The target is a Smr/MutS family protein from Myxococcia, and the sequence may be one domain of it.

Target: MPPPAGGRAFVSPSKAAEPLLLEREANGLVLGKRPKAHRSILDALEDPRLEVDAKCDLHGHTAREAEREVLRFVRECQSRGKRWVLIIVGKGKHSAGGKPTLQSSVADALAKRAPARYVLAFRTAPRHLGGAGALVARLVDRL

The binder is an antibody Fv, with heavy-chain residues marked H: and light-chain residues marked L:. Unprefixed residues belong to the target. Numbering runs sequentially along each chain shown and follows no antibody scheme.

Starting design: VH: DVQLKQSGPGLVQPSQSLSITCTVSGFSLTNYNVHWVRQSPGKGLEWLGVIEHNGKTYYNAAFISRLTISKDNSKSQVFFKMNSLQANDTGIYYCGRESLRGSIDYWGQGTSVTVSS VL: DIQMTQTTSSLSASLGDRVTISCRASQDVRNRLNWYQQKPDGTVKLLIYYASNLYSGVPSRFSGSGSGTDYSLTISNLEQEDIATYFCQQDKRRPLTFGGGTKLEIK

A model of the two together, with the target as the first chain:
């Protein structure tokens, strides 16, 4: 039996949020979404005319540096009312030593770690926004 | 690997109940919605209902009076029960996982159900 | 409820052919349109999601197109394994609804 339904828990940016569900396709594409977020957010993420409000370039960062920077970025963007943000991670074709790519590490952070507090959904960017070298995210609305 | 495995074939007498268990692997029922769909000669593919990750259920209005979907998250099982079966309920019953994109990306193998008239 | 119509119930074509299967929705489904393949043994697989996105592992000879109320599945270079029934389905709104299916046979 699942636990009784409580009220919906919308976590403010200052509180812990439930992890996003994360799907990975064999071709490396990723998709993350809060369980409670309406799937129409995904329609917007699929739109070939989608424009972003801010960009963060993590190319060349270590996974640890990228996690700190993406947290700062999404927190600041969310506090300013930005809705759509682009996170540039690079293609990452060379994962020496079996280490995860930067995209994979940043996707894990957005879905499962501190940045998740500020994110409703994200995906591998559409082609016009950089494709596999970037992630596009929809942030939690400013209160 | 994601799989959905369905219990038992069914030869069902009229007015009896149909029960199917969908046992899932490769994903958690606390993270994914599971749909039930049937295929019949008269009506093709018909959506019957869904149990969502949080346990909430929604049913096709045509079946709501006689259909119950439930689950046991710890056993990775989704349960389908439909009462008062009639001949036109004959068909193949499927469970399926809803992807995050909203499509049904993995289907069970189907359970063939015959209601003798 | 959104009705999904596949006017062609059966289609016969030769190996190597290009075929197009049409699907019409009774109202705009905003590309929330999926295509499924059902093999003769009853196995069902997702081919295309969100009108035109190829699902992982599906051969590139499959493609989807369309918008609004009119959608199509195209199979290029038909192979023997493509013998199946093809269904469109909308997921814009519950109840989820399916087209009547198009059975593809290879002559």
């Amino acid at each position: 039996m699942p636990p009784p339904a409580g009220g919906r828990a919308f976590v403010s940016p200052s509180k812990a949020a439930e992890p996003l569900l994360l799907e990975r396709e064999a071709n490396g594409l990723v998709l993350g979404k809060r369980p409670k977020a309406h799937r129409s957010i995904l329609d917007a993420l699929e739109d070939p005319r989608l424009e972003v409000d801010a960009k963060c370039d993590l190319h060349g960062h270590t996974a640890r540096e990228a996690e700190r920077e993406v947290l700062r970025f999404v927190r600041e963007c969310q506090s300013r009312g930005k809705r759509w943000v682009l996170i540039i991670v690079g293609k990452g074709k060379h994962s020496a030593g079996g280490k995860p790519t930067l995209q994979s590490s940043v996707a894990d952070a957005l879905a499962k770690r501190a940045p998740a507090r500020y994110v409703l959904a994200f995906r591998t960017a559409p082609r016009h926004l950089g494709g596999a070298g970037a992630l596009v995210a929809r942030l939690v609305d400013r209160l | 690997d994601v799989q959905l495995k369905q219990s038992g074939p069914g030869l069902v007498q009229p007015s009896q109940s149909l029960s199917i268990t969908c046992t899932v692997s490769g994903f958690s029922l606390t993270n994914y919605n599971v749909h039930w769909v049937r295929q019949s000669p008269g009506k093709g593919l018909e959506w019957l209902g869904v149990i969502e990750h949080n346990g909430k259920t929604y049913y096709n209005a045509a079946f709501i009076s006689r259909l119950t979907i439930s689950k046991d998250n710890s056993k990775s099982q989704v349960f389908f029960k439909m009462n008062s079966l009639q001949a036109n309920d004959t068909g193949i019953y499927y469970c399926g996982r809803e992807s995050l994109r909203g499509s049904i990306d993995y289907w069970g193998q189907g359970t063939s159900v015959t209601v003798s008239s | 409820d959104i009705q999904m119509t596949q006017t062609t119930s059966s289609l016969s074509a030769s190996l190597g052919d290009r075929v197009t299967i049409s699907c019409r929705a009774s109202q705009d489904v905003r590309n929330r349109l999926n295509w499924y393949q059902q093999k003769p043994d009853g196995t069902v697989k997702l081919l295309i999601y969100y009108a035109s996105n190829l699902y992982s592992g599906v051969p590139s000879r499959f493609s989807g197109s369309g918008s609004g109320t009119d959608y199509s599945l195209t199979i290029s270079n038909l192979e023997q394994e493509d013998i199946a029934t093809y269904f469109c389905q909308q997921d814009k709104r519950r109840p989820l609804t399916f087209g009547g299916g198009t059975k593809l046979e290879i002559k």

Structures and outcomes alike are computed: every verdict on binding here comes from a model's prediction of the interface, not from a measurement.

The starting design sits across two neighbouring strands (Leu21 to Glu25 and Leu29 to Lys33) and a helix carrying Arg39, Asp43 and Glu46. The heavy chain covers the strands. H:Leu100 packs against Leu21, Glu23 and Leu31, and its backbone hydrogen-bonds to Glu23, while H:Arg101 forms salt bridges with Glu23 and Glu25. The light chain faces the helix, where L:Arg32 pairs with Asp43 and L:Asp91 meets Arg39. This surface mixes greasy leucines with many acidic side chains and a few basic ones. Each mutant below is built on the incumbent, the best design so far; try guessing its fate before reading on.

## Mutant 1: L:R32S and L:D91G

Both substitutions fall in light-chain loops facing the helix. L:Arg32, in CDR-L1, packs on Asp43 and forms a salt bridge with it, though it also sits near the like-charged Arg39. L:Asp91, in CDR-L3, packs on Arg39 and hydrogen-bonds to it through its backbone. Serine is small and uncharged; glycine has no side chain.

Predicted affinity falls sharply, and the starting design remains the incumbent. The mutant has no reliable modelled pose, so its new contacts can't be read. A likely reason is the loss of charged partners for Asp43 and Arg39, but the pair can't be separated.

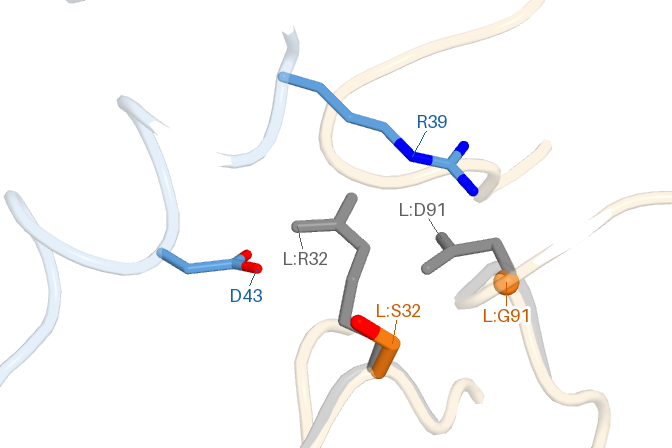
L:R32S and L:D91G near target Arg39 and Asp43, laid onto the earlier pose (old side chains gray, new ones orange, target residues blue). Each close-up shows one of several predicted models, with close polar atoms joined by dashes; the description keeps to bonds found in a majority of the models.

## Mutant 2: L:Y49W

L:Tyr49 is a framework residue beside CDR-L2, and its side chain hydrogen-bonds to Glu25. Tryptophan keeps the aromatic character but is bulkier and lacks the hydroxyl.

The substitution is predicted to impair binding, so the incumbent stays. The model doesn't settle on a dependable arrangement. Losing the tyrosine hydroxyl, and with it the bond to Glu25, may be part of the cause.

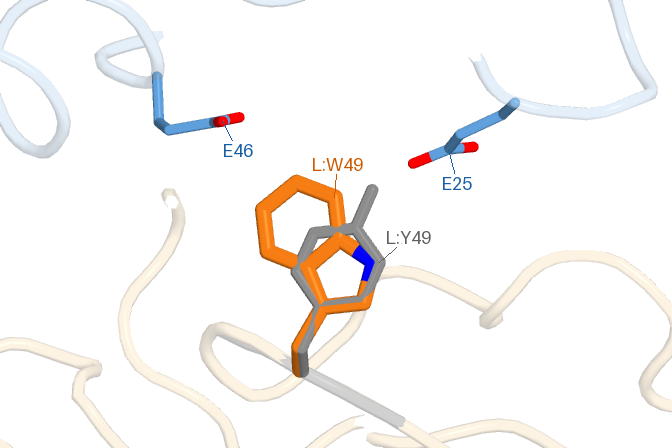
L:Y49W near target Glu25 and Glu46, laid onto the earlier pose.

## Mutant 3: H:Y32D and L:Y50N

H:Tyr32, in CDR-H1, makes only marginal contact with Leu22 and Glu23. L:Tyr50, in CDR-L2, packs on Asp43 and Glu46. Aspartate brings a negative charge to the first site; asparagine brings a smaller, polar side chain to the second.

Computed binding goes down by a wide margin, and the incumbent is unchanged. With no trustworthy pose, the damage can't be assigned to either substitution. One plausible contributor is repulsion between H:Asp32 and Glu23.

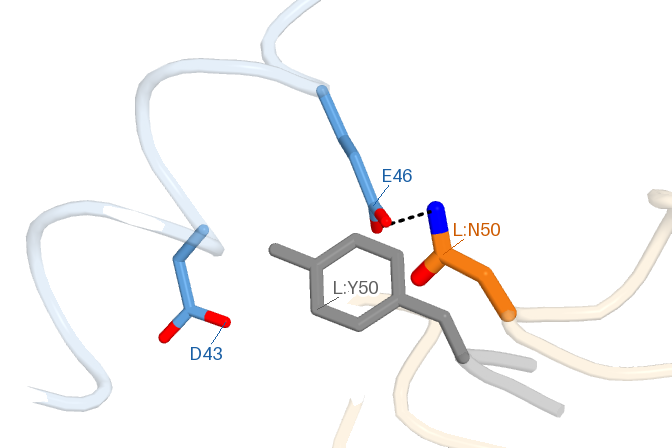
L:Y50N near target Asp43 and Glu46.

## Mutant 4: L:Y50R

This mutant returns to L:Tyr50 alone, which still packs on Asp43 and Glu46. Arginine replaces the neutral ring with a long, positively charged side chain.

The modelled interface improves, and this mutant becomes the incumbent. L:Arg50 still packs on Asp43 and now forms salt bridges with both Asp43 and Glu46. Opposite charges probably explain the gain. Across the interface, the side chain of H:Tyr32 also picks up a hydrogen bond to the backbone of Leu22.

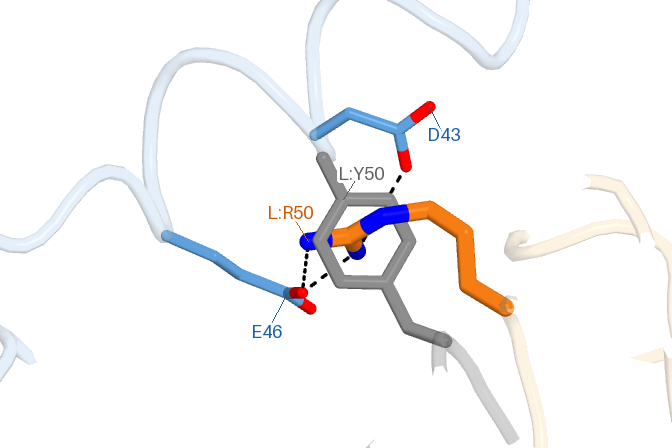
L:Y50R beside target Asp43 and Glu46.

## Mutant 5: H:N31E and H:Y32H

Both substitutions are in CDR-H1. H:Asn31 packs on Leu21. H:Tyr32 packs on Glu23 and hydrogen-bonds to the backbone of Leu22. Glutamate adds a negative charge; histidine is a smaller aromatic ring.

Predicted affinity rises strongly, and the double mutant takes over as the incumbent. H:Glu31 now forms a salt bridge with Lys112, and its side chain bonds to the backbone of Leu22, as H:Tyr32 did before. H:His32 keeps the packing on Glu23. Elsewhere, H:Ser99 gains a hydrogen bond to Glu23, H:Leu100 reaches Gly32, and L:Ser56 trades packing on Asn27 for a hydrogen bond. The new charge pair with Lys112 is a likely contributor, but the two substitutions were not tested apart.

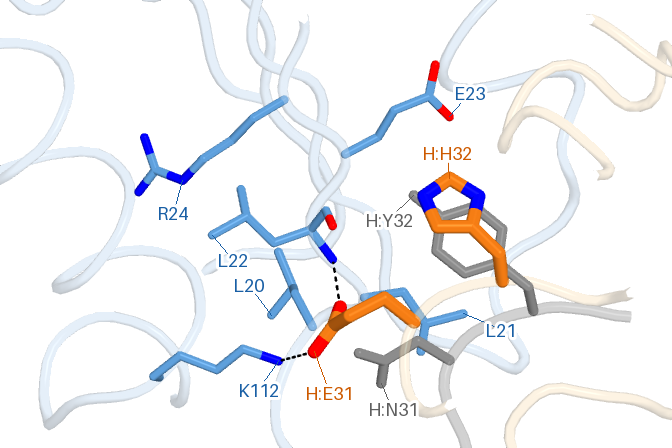
H:N31E and H:Y32H near target Leu21, Leu22, Glu23 and Lys112.

## Mutant 6: L:R93T

L:Arg93 lies in CDR-L3 but has no lasting contact with the target. Threonine is shorter and uncharged.

Computed binding is essentially unchanged, and the incumbent is kept. L:Thr93 has no steady contact either, which fits the flat result: this side chain seems to sit outside the working interface.

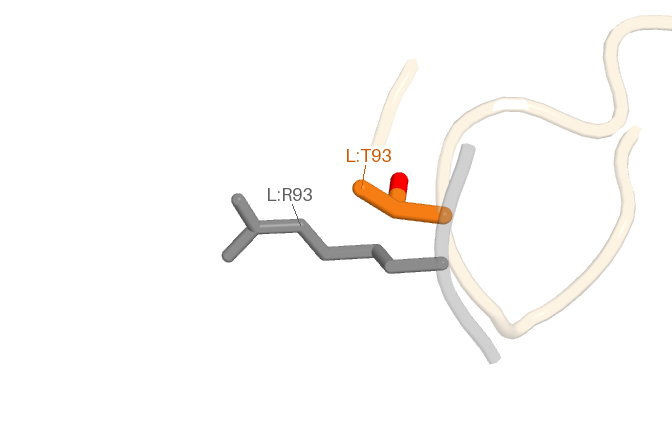
L:R93T, with no target residue close enough to be drawn.

## Mutant 7: H:S103F and L:D91N

H:Ser103, in CDR-H3, has no steady target contact. L:Asp91 now forms a salt bridge with Arg39 as well as its backbone hydrogen bond. Phenylalanine is large and greasy; asparagine is close to aspartate in size but uncharged.

The pair is expected to help, and it becomes the incumbent. The contacts explain this poorly. H:Phe103 finds no steady partner, and L:Asn91 keeps the backbone bond but gives up the salt bridge. The one gain is that H:Leu100 also packs on Leu22. Which substitution matters remains open.

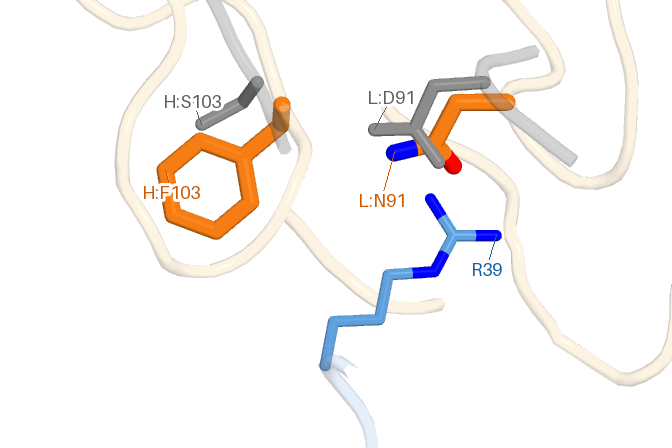
H:S103F and L:D91N, with target Arg39 drawn.

## Mutant 8: H:H32L

H:His32 packs on Glu23. Leucine swaps the polar ring for a greasy, branched side chain.

The modelled interface improves again, and H:Leu32 enters the incumbent. It still packs on Glu23, while neighbouring H:Glu31 adds packing on Leu22. A greasy residue may simply suit this leucine-lined strand better than histidine does.

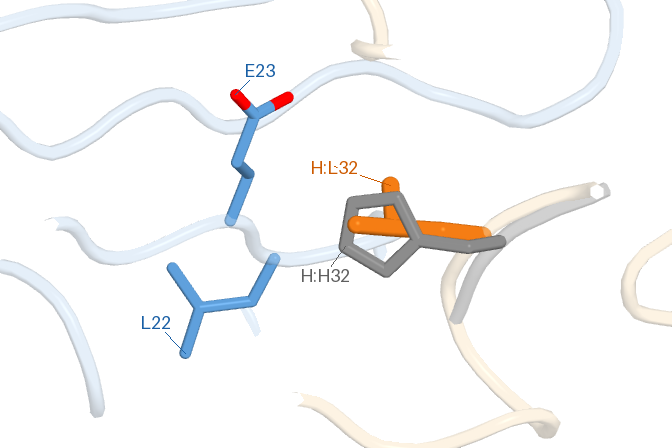
H:H32L near target Leu22 and Glu23.

## Mutant 9: H:L32R and L:N91D

H:Leu32 packs on Glu23, and L:Asn91 hydrogen-bonds to Arg39 through its backbone. Arginine places a positive charge opposite Glu23, and aspartate restores the negative charge near Arg39.

The combination is predicted to impair binding severely, so the incumbent holds. Yet both expected salt bridges form, H:Arg32 with Glu23 and L:Asp91 with Arg39. The cost shows next door: H:Glu31 loses its salt bridge with Lys112 and its contacts with Leu22, shifting to Leu21. H:Arg32 may be drawing the neighbouring glutamate away by charge, though the two substitutions came together.

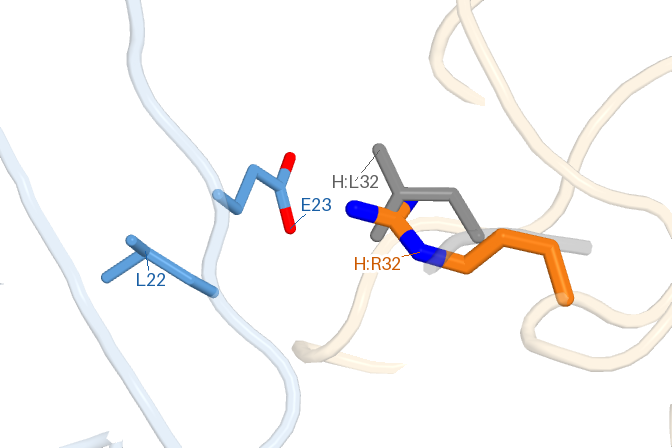
H:L32R near target Leu22 and Glu23.

## Mutant 10: H:S99G

H:Ser99, in CDR-H3, hydrogen-bonds to Glu23. Glycine removes the side chain.

Predicted affinity barely moves, and the incumbent stays. H:Gly99 keeps only a trace of contact with Glu23. The serine's hydrogen bond therefore appears to add little, perhaps because Glu23 has other partners in this loop.

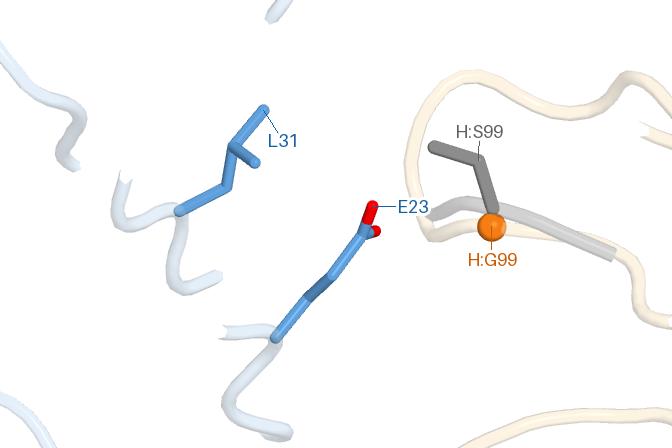
H:S99G near target Glu23 and Leu31.

## Mutant 11: H:L32E and L:Y55H

H:Leu32 packs on Glu23, while L:Tyr55, in CDR-L2, has only a glancing contact with Glu25. Glutamate is acidic; histidine is a smaller, more polar ring.

Computed binding drops steeply, leaving the incumbent in place. No pose is firm enough to interpret. Placing H:Glu32 against Glu23 would set two negative charges together, a likely problem, but the contribution of L:Y55H is unknown.

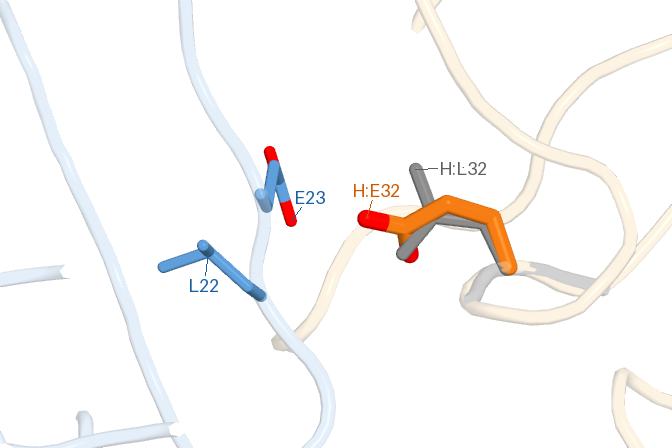
H:L32E near target Leu22 and Glu23, laid onto the earlier pose.

## Mutant 12: H:R101E and L:R50Y

In the incumbent, H:Arg101 packs on Leu31 and Leu42, despite lying near the like-charged Arg123. L:Arg50 packs on Asp43 and forms salt bridges with Asp43 and Glu46. Glutamate reverses the charge at the first site; tyrosine removes it at the second.

The modelled interface deteriorates badly, and the incumbent survives. Its new contacts are too uncertain to describe. Losing arginine's length over the leucines may hurt, but this pair alone can't show how the blame divides.

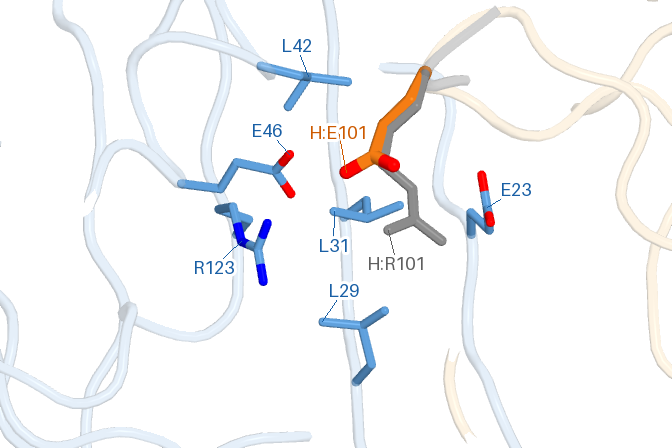
H:R101E near target Leu31, Leu42 and Arg123, laid onto the earlier pose.

## Mutant 13: H:R97K

H:Arg97, in CDR-H3, forms salt bridges with Glu23 and Glu25. Lysine keeps the positive charge in a different side chain.

Binding is predicted to stay level, so the incumbent is retained. H:Lys97 holds the salt bridge with Glu23 but not the one with Glu25. Keeping a positive charge here seems to be enough.

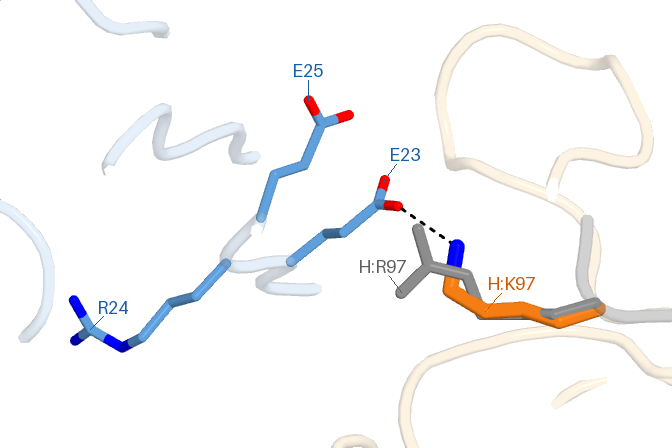
H:R97K near target Glu23 and Glu25.

## Mutant 14: L:R50Y

Here the CDR-L2 substitution is made alone. L:Arg50 pairs with Asp43 and Glu46; tyrosine, the residue of the starting design, is neutral.

The change is expected to hurt, and the incumbent keeps its arginine. L:Tyr50 makes no steady contact, and nearby L:Tyr49 loses its hydrogen bond to Glu46. The missing positive charge is the simplest explanation, in line with the earlier gain from the reverse substitution.

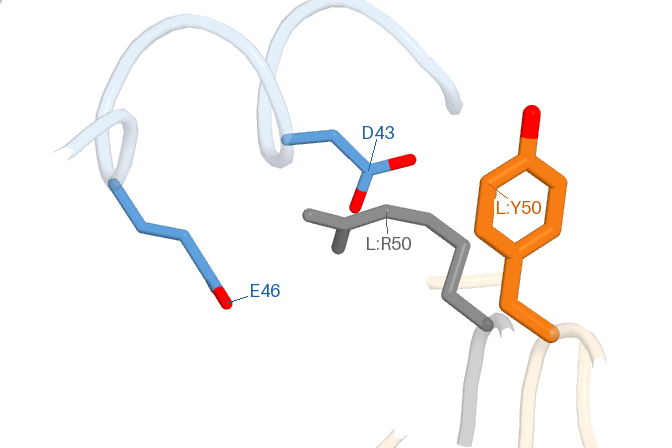
L:R50Y near target Asp43 and Glu46.

## Mutant 15: H:S99P and L:Y49W

H:Ser99 hydrogen-bonds to Glu23. L:Tyr49 now packs on Glu46 and hydrogen-bonds to it. Proline is rigid; tryptophan is bulky and has no hydroxyl.

Predicted affinity falls heavily, and the incumbent stands. The model offers no secure pose. Since removing the serine side chain cost almost nothing, proline's rigidity is a possible culprit, alongside the tryptophan already predicted to be harmful in the starting design.

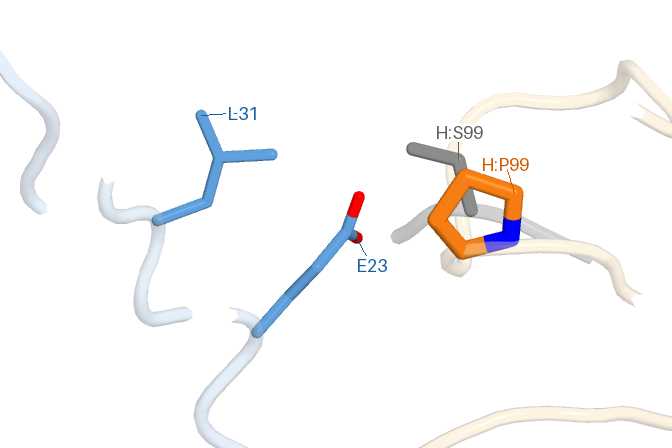
H:S99P near target Glu23 and Leu31, laid onto the earlier pose.

## Mutant 16: H:R101V

H:Arg101 is changed by itself, away from its packing on Leu31 and Leu42. Valine is greasy but much shorter, and uncharged.

Computed binding goes down greatly, so the incumbent is not replaced. The pose is too doubtful to yield contacts. Valine is probably too short to cover what arginine's long chain covers, even though it relieves the like charge near Arg123.

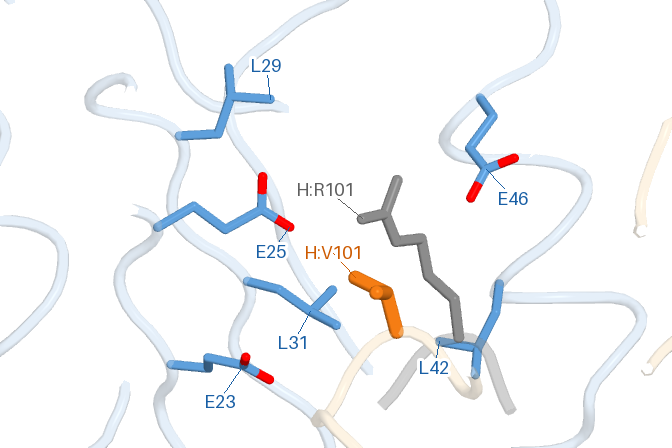
H:R101V near target Leu31 and Leu42.

## Mutant 17: H:R97Y

H:Arg97 forms salt bridges with Glu23 and Glu25. Tyrosine is large and aromatic but neutral.

The substitution is predicted to impair binding drastically, and the incumbent is unchanged. No credible pose emerges. Lysine was tolerated here, so the loss of positive charge is the likely fault.

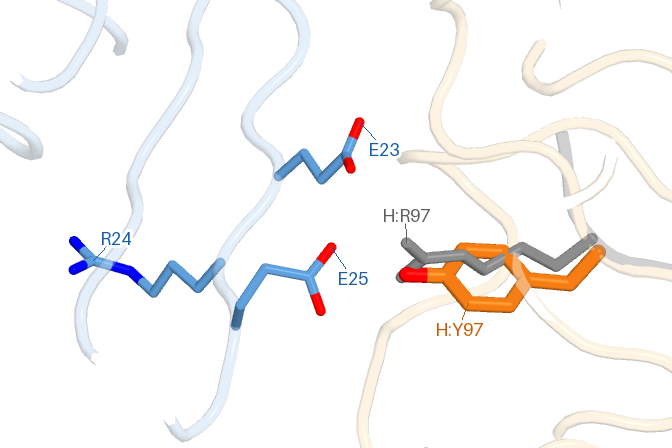
H:R97Y near target Glu23 and Glu25, laid onto the earlier pose.

## What this target wants from a binder

The overall best is the design from mutant 8, predicted to bind far better than the start. It carries H:N31E, H:Y32L, H:S103F, L:Y50R and L:D91N.

Final design: VH: DVQLKQSGPGLVQPSQSLSITCTVSGFSLTELNVHWVRQSPGKGLEWLGVIEHNGKTYYNAAFISRLTISKDNSKSQVFFKMNSLQANDTGIYYCGRESLRGFIDYWGQGTSVTVSS VL: DIQMTQTTSSLSASLGDRVTISCRASQDVRNRLNWYQQKPDGTVKLLIYRASNLYSGVPSRFSGSGSGTDYSLTISNLEQEDIATYFCQQNKRRPLTFGGGTKLEIK

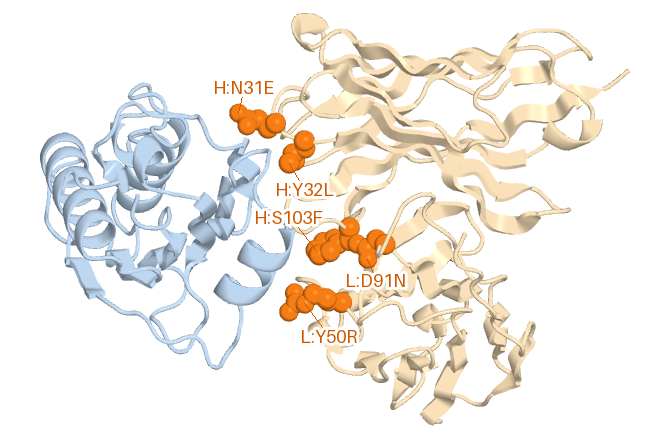
The whole final complex, with target pale blue, binder pale orange and side chains that differ from the start shown as orange spheres.

The predictions favor matching the target's charges while covering its leucines. Against Glu23 and Glu25, position H:97 needs a positive charge: lysine serves as well as arginine, tyrosine does not. Against Asp43 and Glu46, L:50 favors arginine over tyrosine. H:Glu31 suits Lys112, although it arrived with a second substitution. At H:32, leucine beats histidine; acidic residues and arginine appear only in failing pairs, so caution there is sensible but not proven.

H:Leu100 spans the leucine strands in the final model but was never varied. H:101 favors a long arginine, and L:Tyr49 is better left alone than changed to tryptophan. H:99 tolerates glycine, while proline remains suspect. L:93 looks free to vary. The value of H:Phe103 and L:Asn91 is unresolved, as is that of L:Arg32, changed only in a pair. The broader lesson is that a new salt bridge is no guarantee of a predicted gain, especially if a neighbour loses its own.